Designing a minibinder against a putative Nitrobacteraceae phosphatase

A lone histidine stood out at this site, projecting from a helix beside a largely hydrophobic stretch of β-sheet. It belonged to the target, a putative serine/threonine protein phosphatase from Nitrobacteraceae, whose sequence here may represent a single domain. All structures and outcomes below were computed, and no affinity was measured.

Target sequence: MSLTYVIPDIHGRFDLLSEALHGIHAHAAGNGGTLVMLGDYVDKGPDSDKVIARLRRGMPAGWTFVPLKGNHDAMMISACRDPATMTRWLKRGGDAVVESYGGDPLGRIDIQDSQAV

Starting 93-residue binder: QPSYVRIFPFEFPDDPNSDADPRETLRGVVALARVIKDYAEARDDGDDDEAERLRREAERKFRDLKKINPNVRKPREVDPDGSETKPPVGAKN

The two are predicted to dock like this:
């Protein structure tokens, strides 16, 4: 029997993501399954860097992993590509993303130059 | 303010004899899960009118999903320890 698990939003809370993954594996009891994540992995919480790093590792054998993009993820991508959206993103929780990567939210992180590359 | 990450297992047997299209089933699951997410937020915010509207929309999405895959069962919320402590979304209680 195959189950599909859905995790709705994380918002940079690596502690909560870790607990959710533990609960999913406990509930699945070694049977595997499908994990759908609805996005909103970043912004607001303190550990967006760790959340993204964990998601990049994916799921173990026996799992299908479906990580979808949410509104905050789209805002971060937009801020990296379009400076007009940067101030809005920082005010809606993007400052915590910048801080989690070891940057000062008030520091000079040049996301625009990264977009130009 | 701490938030609680919600896990919604959708049960549909992995039946190799099923006529259901797995991709359409997944699209239906995603559509329903997005409404469930909004419902849970409205419920937790105490917005009872919006929560009721979203509960009805979740019922419609579940009926659409059931047409695609008759083996699907209503989702339940799973606590971080792996236990199920909440009734299925859309159930009348």
């Amino acid at each position: 029997m195959s189950l599909t698990y859905v995790i709705p939003d994380i918002h940079g809370r690596f502690d909560l993501l870790s607990e959710a993954l533990h609960g999913i594996h406990a509930h699945a009891a070694g049977n595997g399954g499908t994990l759908v994540m609805l996005g909103d992995y970043v912004d607001k919480g303190p550990d967006s860097d760790k959340v993204i790093a964990r998601l990049r590792r994916g799921m173990p054998a026996g799992w299908t992993f479906v990580p979808l993009k949410g509104n905050h993820d789209a805002m971060m991508i937009s801020a990296c590509r379009d400076p007009a959206t940067m101030t809005r993103w920082l005010k809606r929780g993007g400052d915590a993303v910048v801080e989690s990567y070891g940057g000062d939210p008030l520091g000079r992180i040049d996301i625009q130059d990264s977009q130009a590359v | 303010q701490p938030s609680y990450v919600r896990i919604f297992p959708f049960e549909f047997p992995d039946d190799p004899n099923s006529d259901a299209d797995p991709r359409e089933t997944l699209r239906g699951v995603v559509a329903l899960a997005r409404v469930i997410k909004d419902y849970a937020e409205a419920r937790d915010d105490g917005d009872d009118d919006e929560a009721e509207r979203l509960r009805r929309e979740a019922e419609r999405k579940f009926r659409d999903l059931k047409k695609i895959n008759p083996n699907v069962r209503k989702p339940r919320e799973v606590d971080p320890d792996g236990s199920e402590t909440k009734p299925p979304v859309g159930a009348k209680n």

In the starting model, the binder's first strand paired with the target's sheet, Phe8 and Phe10 making backbone hydrogen bonds to target Val6 and Thr4. Binder Val5 and Ile7 lay against the helix carrying target His27, while a binder helix covered target Val6, Leu38 and Leu68. Each round altered the working design, meaning the best so far, and was compared with it.

Round 1 tried F10W/G82Y, and predicted affinity fell. Binder Phe10 had rested on target Val6, while loop residue Gly82 had grazed target Gly23, Ala26 and His27. Both replacements added bulk and may have crowded the interface, but the variant had no reliable pose to show this.

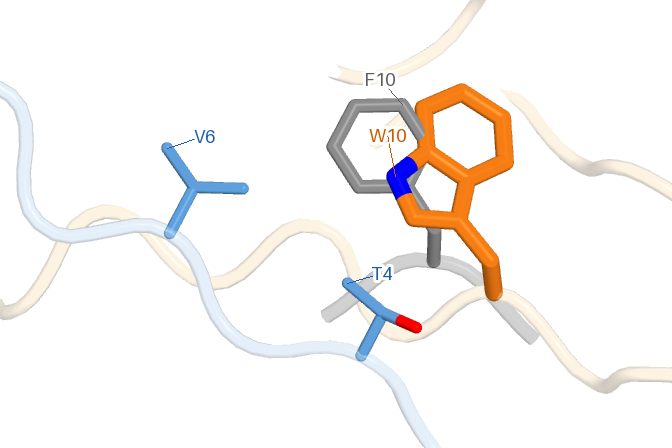
F10W is shown with target Thr4 and Val6, with the old side chain gray, the new one orange and target residues blue. Here and below, any dashes link polar atoms that lie close in one sampled model; the text goes by what most predictions agree on, which may be fewer bonds.

In round 2, R34K/E84I was predicted to be tolerated, with no real gain, and was not kept. On the binder's helix, Lys34 only brushed target Leu38, where arginine had packed. Ile84, in a loop, gave up the glutamate's hydrogen bond to target His27 and most of its packing, suggesting that these contacts were dispensable.

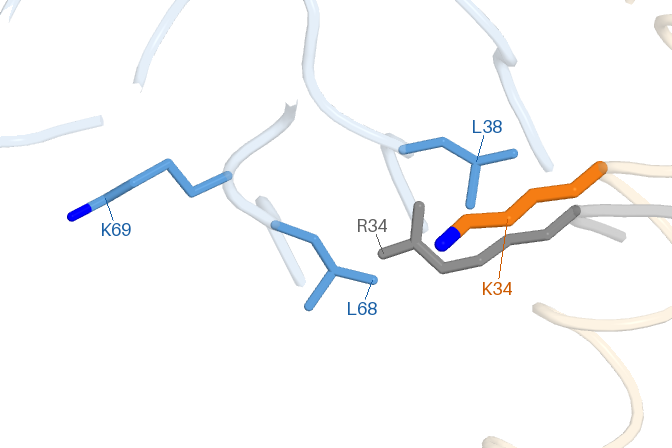
R34K is shown with target Leu38, Leu68 and Lys69.

V5L/I7N, in round 3, was predicted to impair binding. Binder Val5 had nestled among target Ile7, Ile10, Leu16 and Ala20, and binder Ile7 against target Tyr5, Ala20 and Ile24. A polar asparagine would be hard to satisfy on that greasy surface, though leucine's different shape could also have mattered. The variant's placement was uncertain.

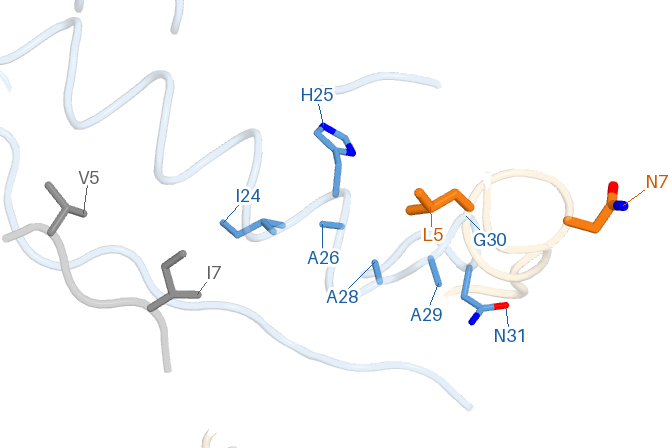
V5L/I7N is laid onto the earlier design's pose, with target residues including Ile24, His25 and Ala26.

Round 4 brought E11S/V78N, and the modelled interaction got weaker. Binder Glu11 had leaned on target Leu3, and Val78, on the second strand, on target His27. A shorter serine and a polar asparagine plausibly offered less nonpolar contact, although no trustworthy pose emerged.

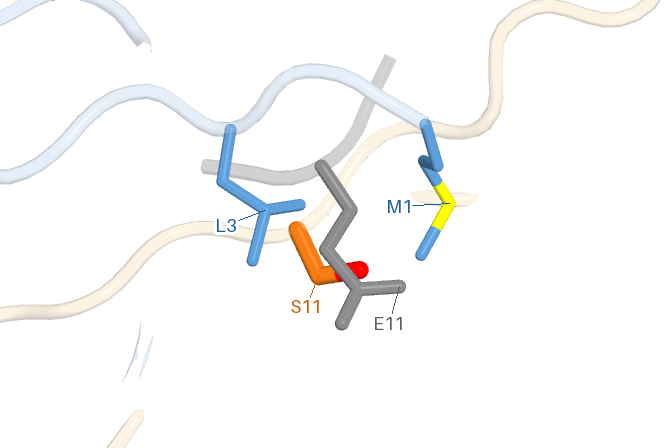
E11S is shown with target Met1 and Leu3.

With F12Y/R34K in round 5, predicted affinity rose sharply. At the end of the binder's first strand, Tyr12 kept phenylalanine's packing on target Thr4 and added a hydrogen bond to it, while Lys34 again loosened its contact with target Leu38. Binder Pro13 reached target Met1, and binder Ile7 traded target Tyr5 for Ile7 and Gly23. The new hydrogen bond may have helped, but neither change was tested alone. Both entered the working design.

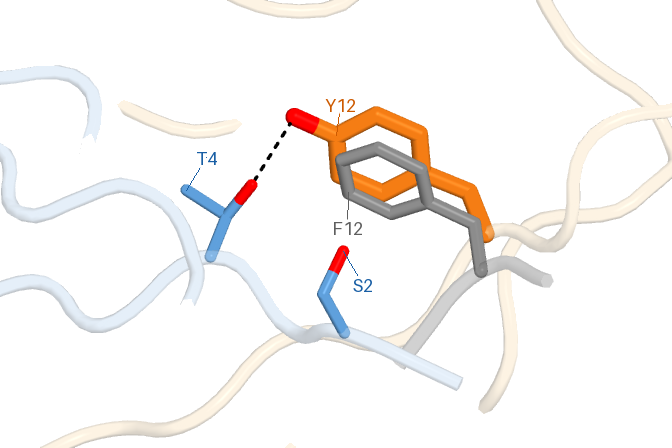
F12Y is shown with target Ser2 and Thr4.

Round 6 tested I7V/K34F, which was predicted to be very damaging. Binder Val7 held target Ala20 and Ile24 and touched Tyr5, but lost Ile7 and Gly23. Phe34 packed on target Leu38 and Leu68, while binder Val30 lost Leu38 and Val5 lost target Ile10. The ring may have displaced its neighbors, so its added hydrophobic contact was no guarantee of a better fit.

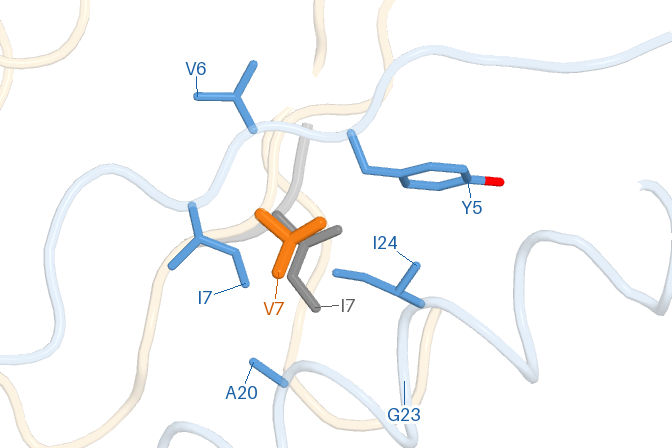
I7V is shown with target Tyr5, Ile7, Ala20, Gly23 and Ile24.

Predicted affinity decreased steeply with F10Y/E11Q in round 7. Binder Tyr10 touched target Thr4 but lost both the backbone hydrogen bond to it and the packing on Val6. Gln11 left target Met1 and Leu3 and merely skimmed Ser2. Binder Arg6 and Pro9 also lost contacts, as though the paired strand had loosened along its length.

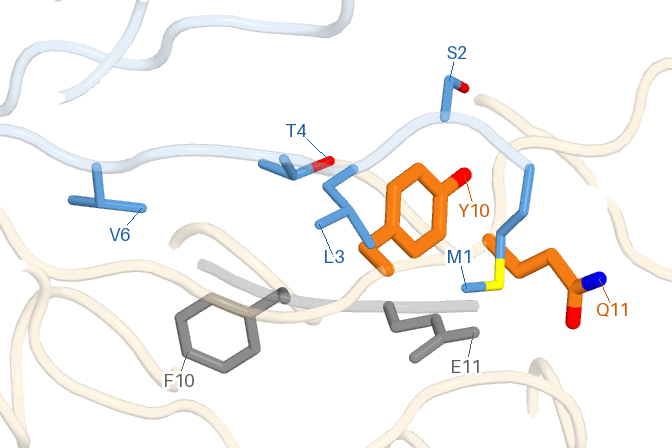
F10Y/E11Q is shown with target Met1, Ser2, Leu3, Thr4 and Val6.

In round 8, I7D/A33Y made the modelled interaction much weaker. Aspartate put a charge where binder Ile7 had met the target's nonpolar helix face, and tyrosine put a large ring where binder Ala33 had sat against target Val6. Either could have been disruptive, and the model could not place the variant with confidence.

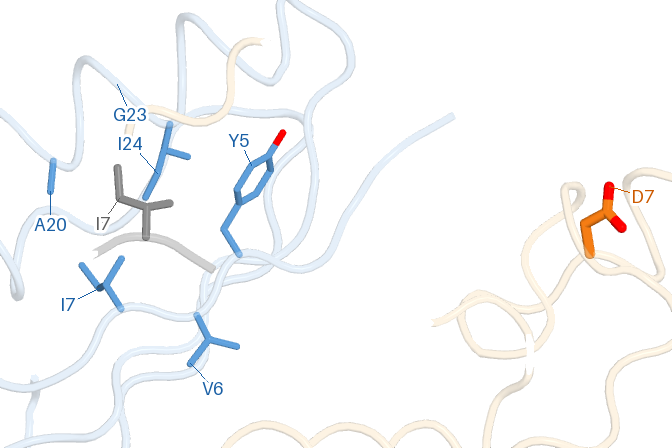
I7D is laid onto the earlier design's pose, with target Tyr5, Ile7, Ala20 and Ile24.

V30A/R76N, in round 9, was predicted to impair binding severely. Binder Val30 had packed on target Leu38 and Leu68, whereas Arg76, on the second strand, had hardly reached target Leu3 and His27. Trimming valine probably left a hydrophobic gap, but without a dependable pose that remained an inference.

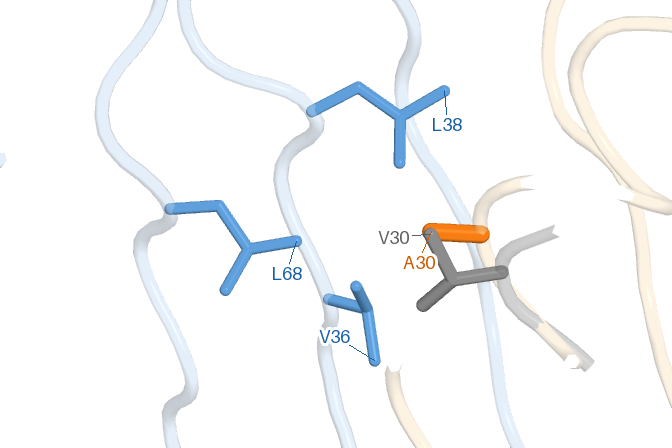
V30A is shown with target Val36, Leu38 and Leu68.

Round 10 introduced A33L/K34M, and predicted affinity fell a long way. These adjacent residues of the binder's helix had faced target Val6 and Leu38. Leucine may have needed more room than alanine's position allowed, though methionine also removed a charge, and the binding mode was unresolved.

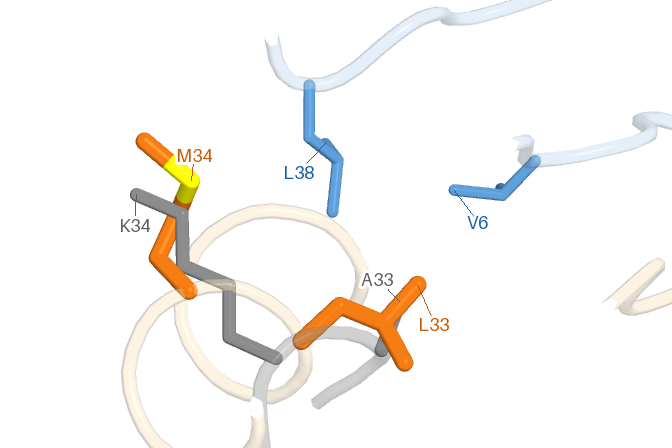
A33L/K34M is shown with target Val6 and Leu38.

For A33M/D81Q in round 11, predicted affinity decreased. Binder Met33 still packed on target Val6, while loop residue Gln81 lost the aspartate's faint contact with target Gly23 and Ala26. Binder Lys37 gained a salt bridge to target Asp40, but binder Ile7 lost target Ile7 and Gly23, and Glu84 lost its hydrogen bond to target His27. Flexible methionine perhaps fitted only by shifting the binder.

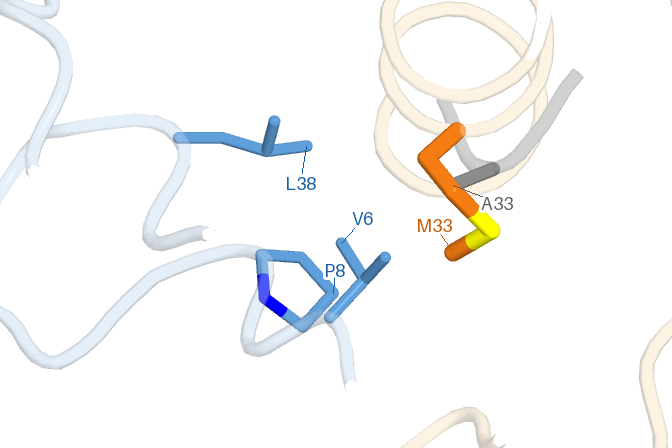
A33M is shown with target Val6, Pro8 and Leu38.

Round 12 paired P2A/Y4E and was predicted to be highly damaging. In the binder's opening loop, the Pro2 backbone had hydrogen-bonded to target Arg13, and Tyr4 had lightly touched target Leu16. Those few contacts did not explain so large a loss, and no convincing pose was found.

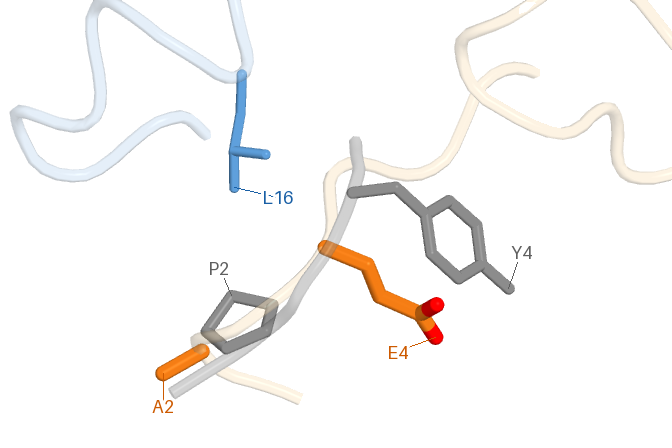
P2A/Y4E is shown with target Leu16.

With P9L/Y12F in round 13, the modelled interaction got much stronger. Binder Leu9 kept proline's contacts with target Tyr5 and His27 and also reached Leu3. Phe12 gave up tyrosine's contacts with target Thr4 but made a backbone hydrogen bond to Ser2. Binder Asp14 bonded to the backbone of target Met1, and binder Ile7 returned to target Tyr5. Leucine suits a strand better than proline, which may have let the pairing extend, although its effect was not isolated. Both changes were carried forward, restoring the original Phe12.

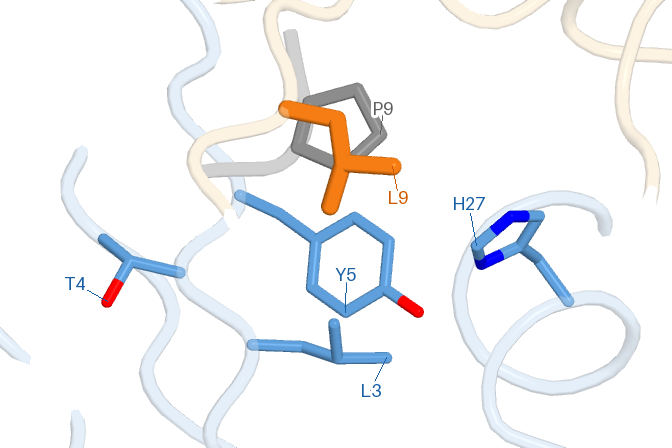
P9L is shown with target Leu3, Thr4, Tyr5 and His27.

V5I/A91G, in round 14, left predicted affinity essentially unchanged and was not adopted. Binder Ile5 kept target Leu16 and Ala20 and exchanged Ile7 for Ile10 and Leu17, so the pocket apparently had room for another methyl group. Binder position 91 made no lasting target contact as either residue.

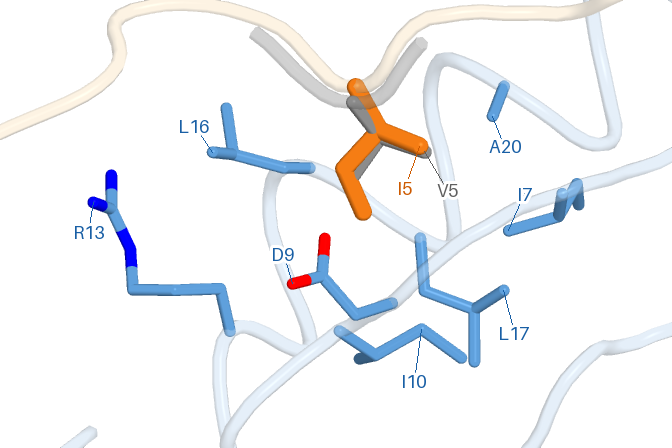
V5I is shown with target Ile7, Ile10, Leu16, Leu17 and Ala20.

Round 15 combined V5I/I7V, which was predicted to be tolerated but brought no advantage, so the working design stood. Binder Ile5 sat as in round 14, and Val7 retained isoleucine's contacts with target Tyr5, Ala20 and Ile24. This made Phe34 the likelier cause of the loss in round 6, though the surrounding sequence differed.

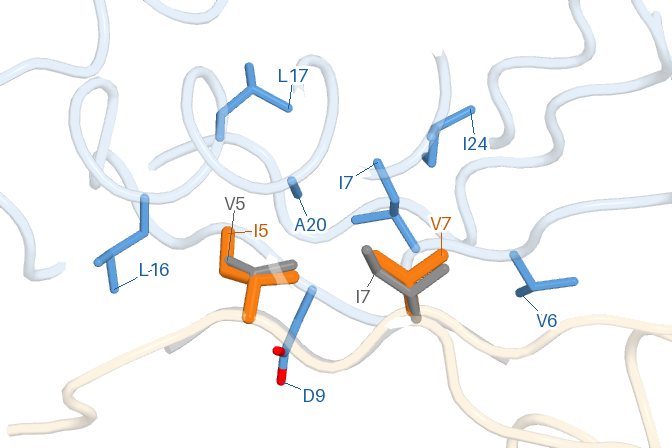
V5I/I7V is shown with target Ile7, Leu16, Leu17, Ala20 and Ile24.

In round 16, F10G/F12Y lowered predicted affinity greatly. Binder Gly10 kept the backbone hydrogen bond to target Thr4 but had no side chain to cover Val6. Tyr12 packed on target Thr4 without the backbone bond to Ser2, and binder Asp14 let go of target Met1. The strand's end seemed to fray, and tyrosine's earlier promise did not carry over to this combination.

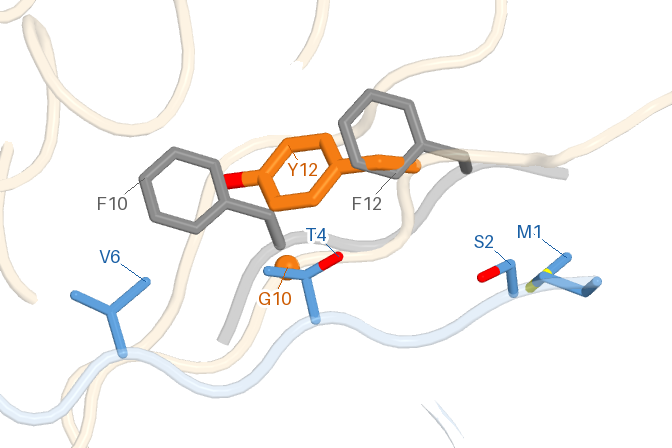
F10G/F12Y is shown with target Met1, Ser2, Thr4 and Val6.

The best design overall came from round 13 and differed from the start by just P9L/R34K. It had a confidently modelled interface and far higher predicted affinity than the starting binder.

Final sequence: QPSYVRIFLFEFPDDPNSDADPRETLRGVVALAKVIKDYAEARDDGDDDEAERLRREAERKFRDLKKINPNVRKPREVDPDGSETKPPVGAKN

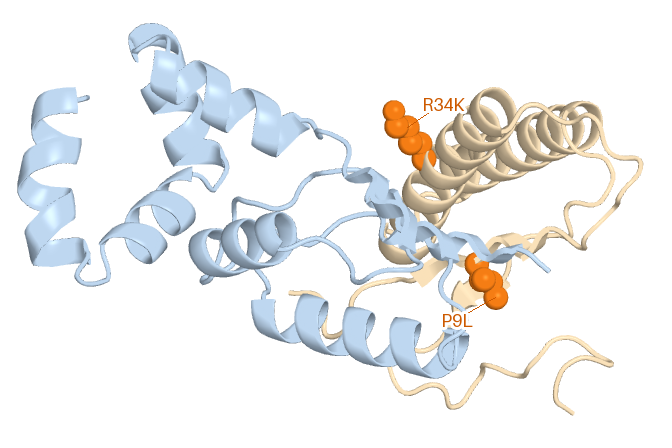
The final complex is shown with the target pale blue, the binder pale orange and side chains that differ from the start as orange spheres.

Taken together, the predictions favored a binder strand paired through Phe8, Phe10 and Phe12 with target Val6, Thr4 and Ser2, with Leu9 spanning target Leu3, Tyr5 and His27. They favored valine or isoleucine at binder positions 5 and 7 against the target's helix. On the binder's helix they favored Val30 over target Leu38 and Leu68, a small Ala33 against target Val6, and lysine at 34. Since every change came with a partner, the cautions were provisional: avoid polar or charged residues at binder position 7, replacing Phe10, shrinking Val30, enlarging Ala33 or putting large hydrophobic residues at 34. Designs that kept binder Pro2, Tyr4, Glu11 and Val78 also fared better in the predictions.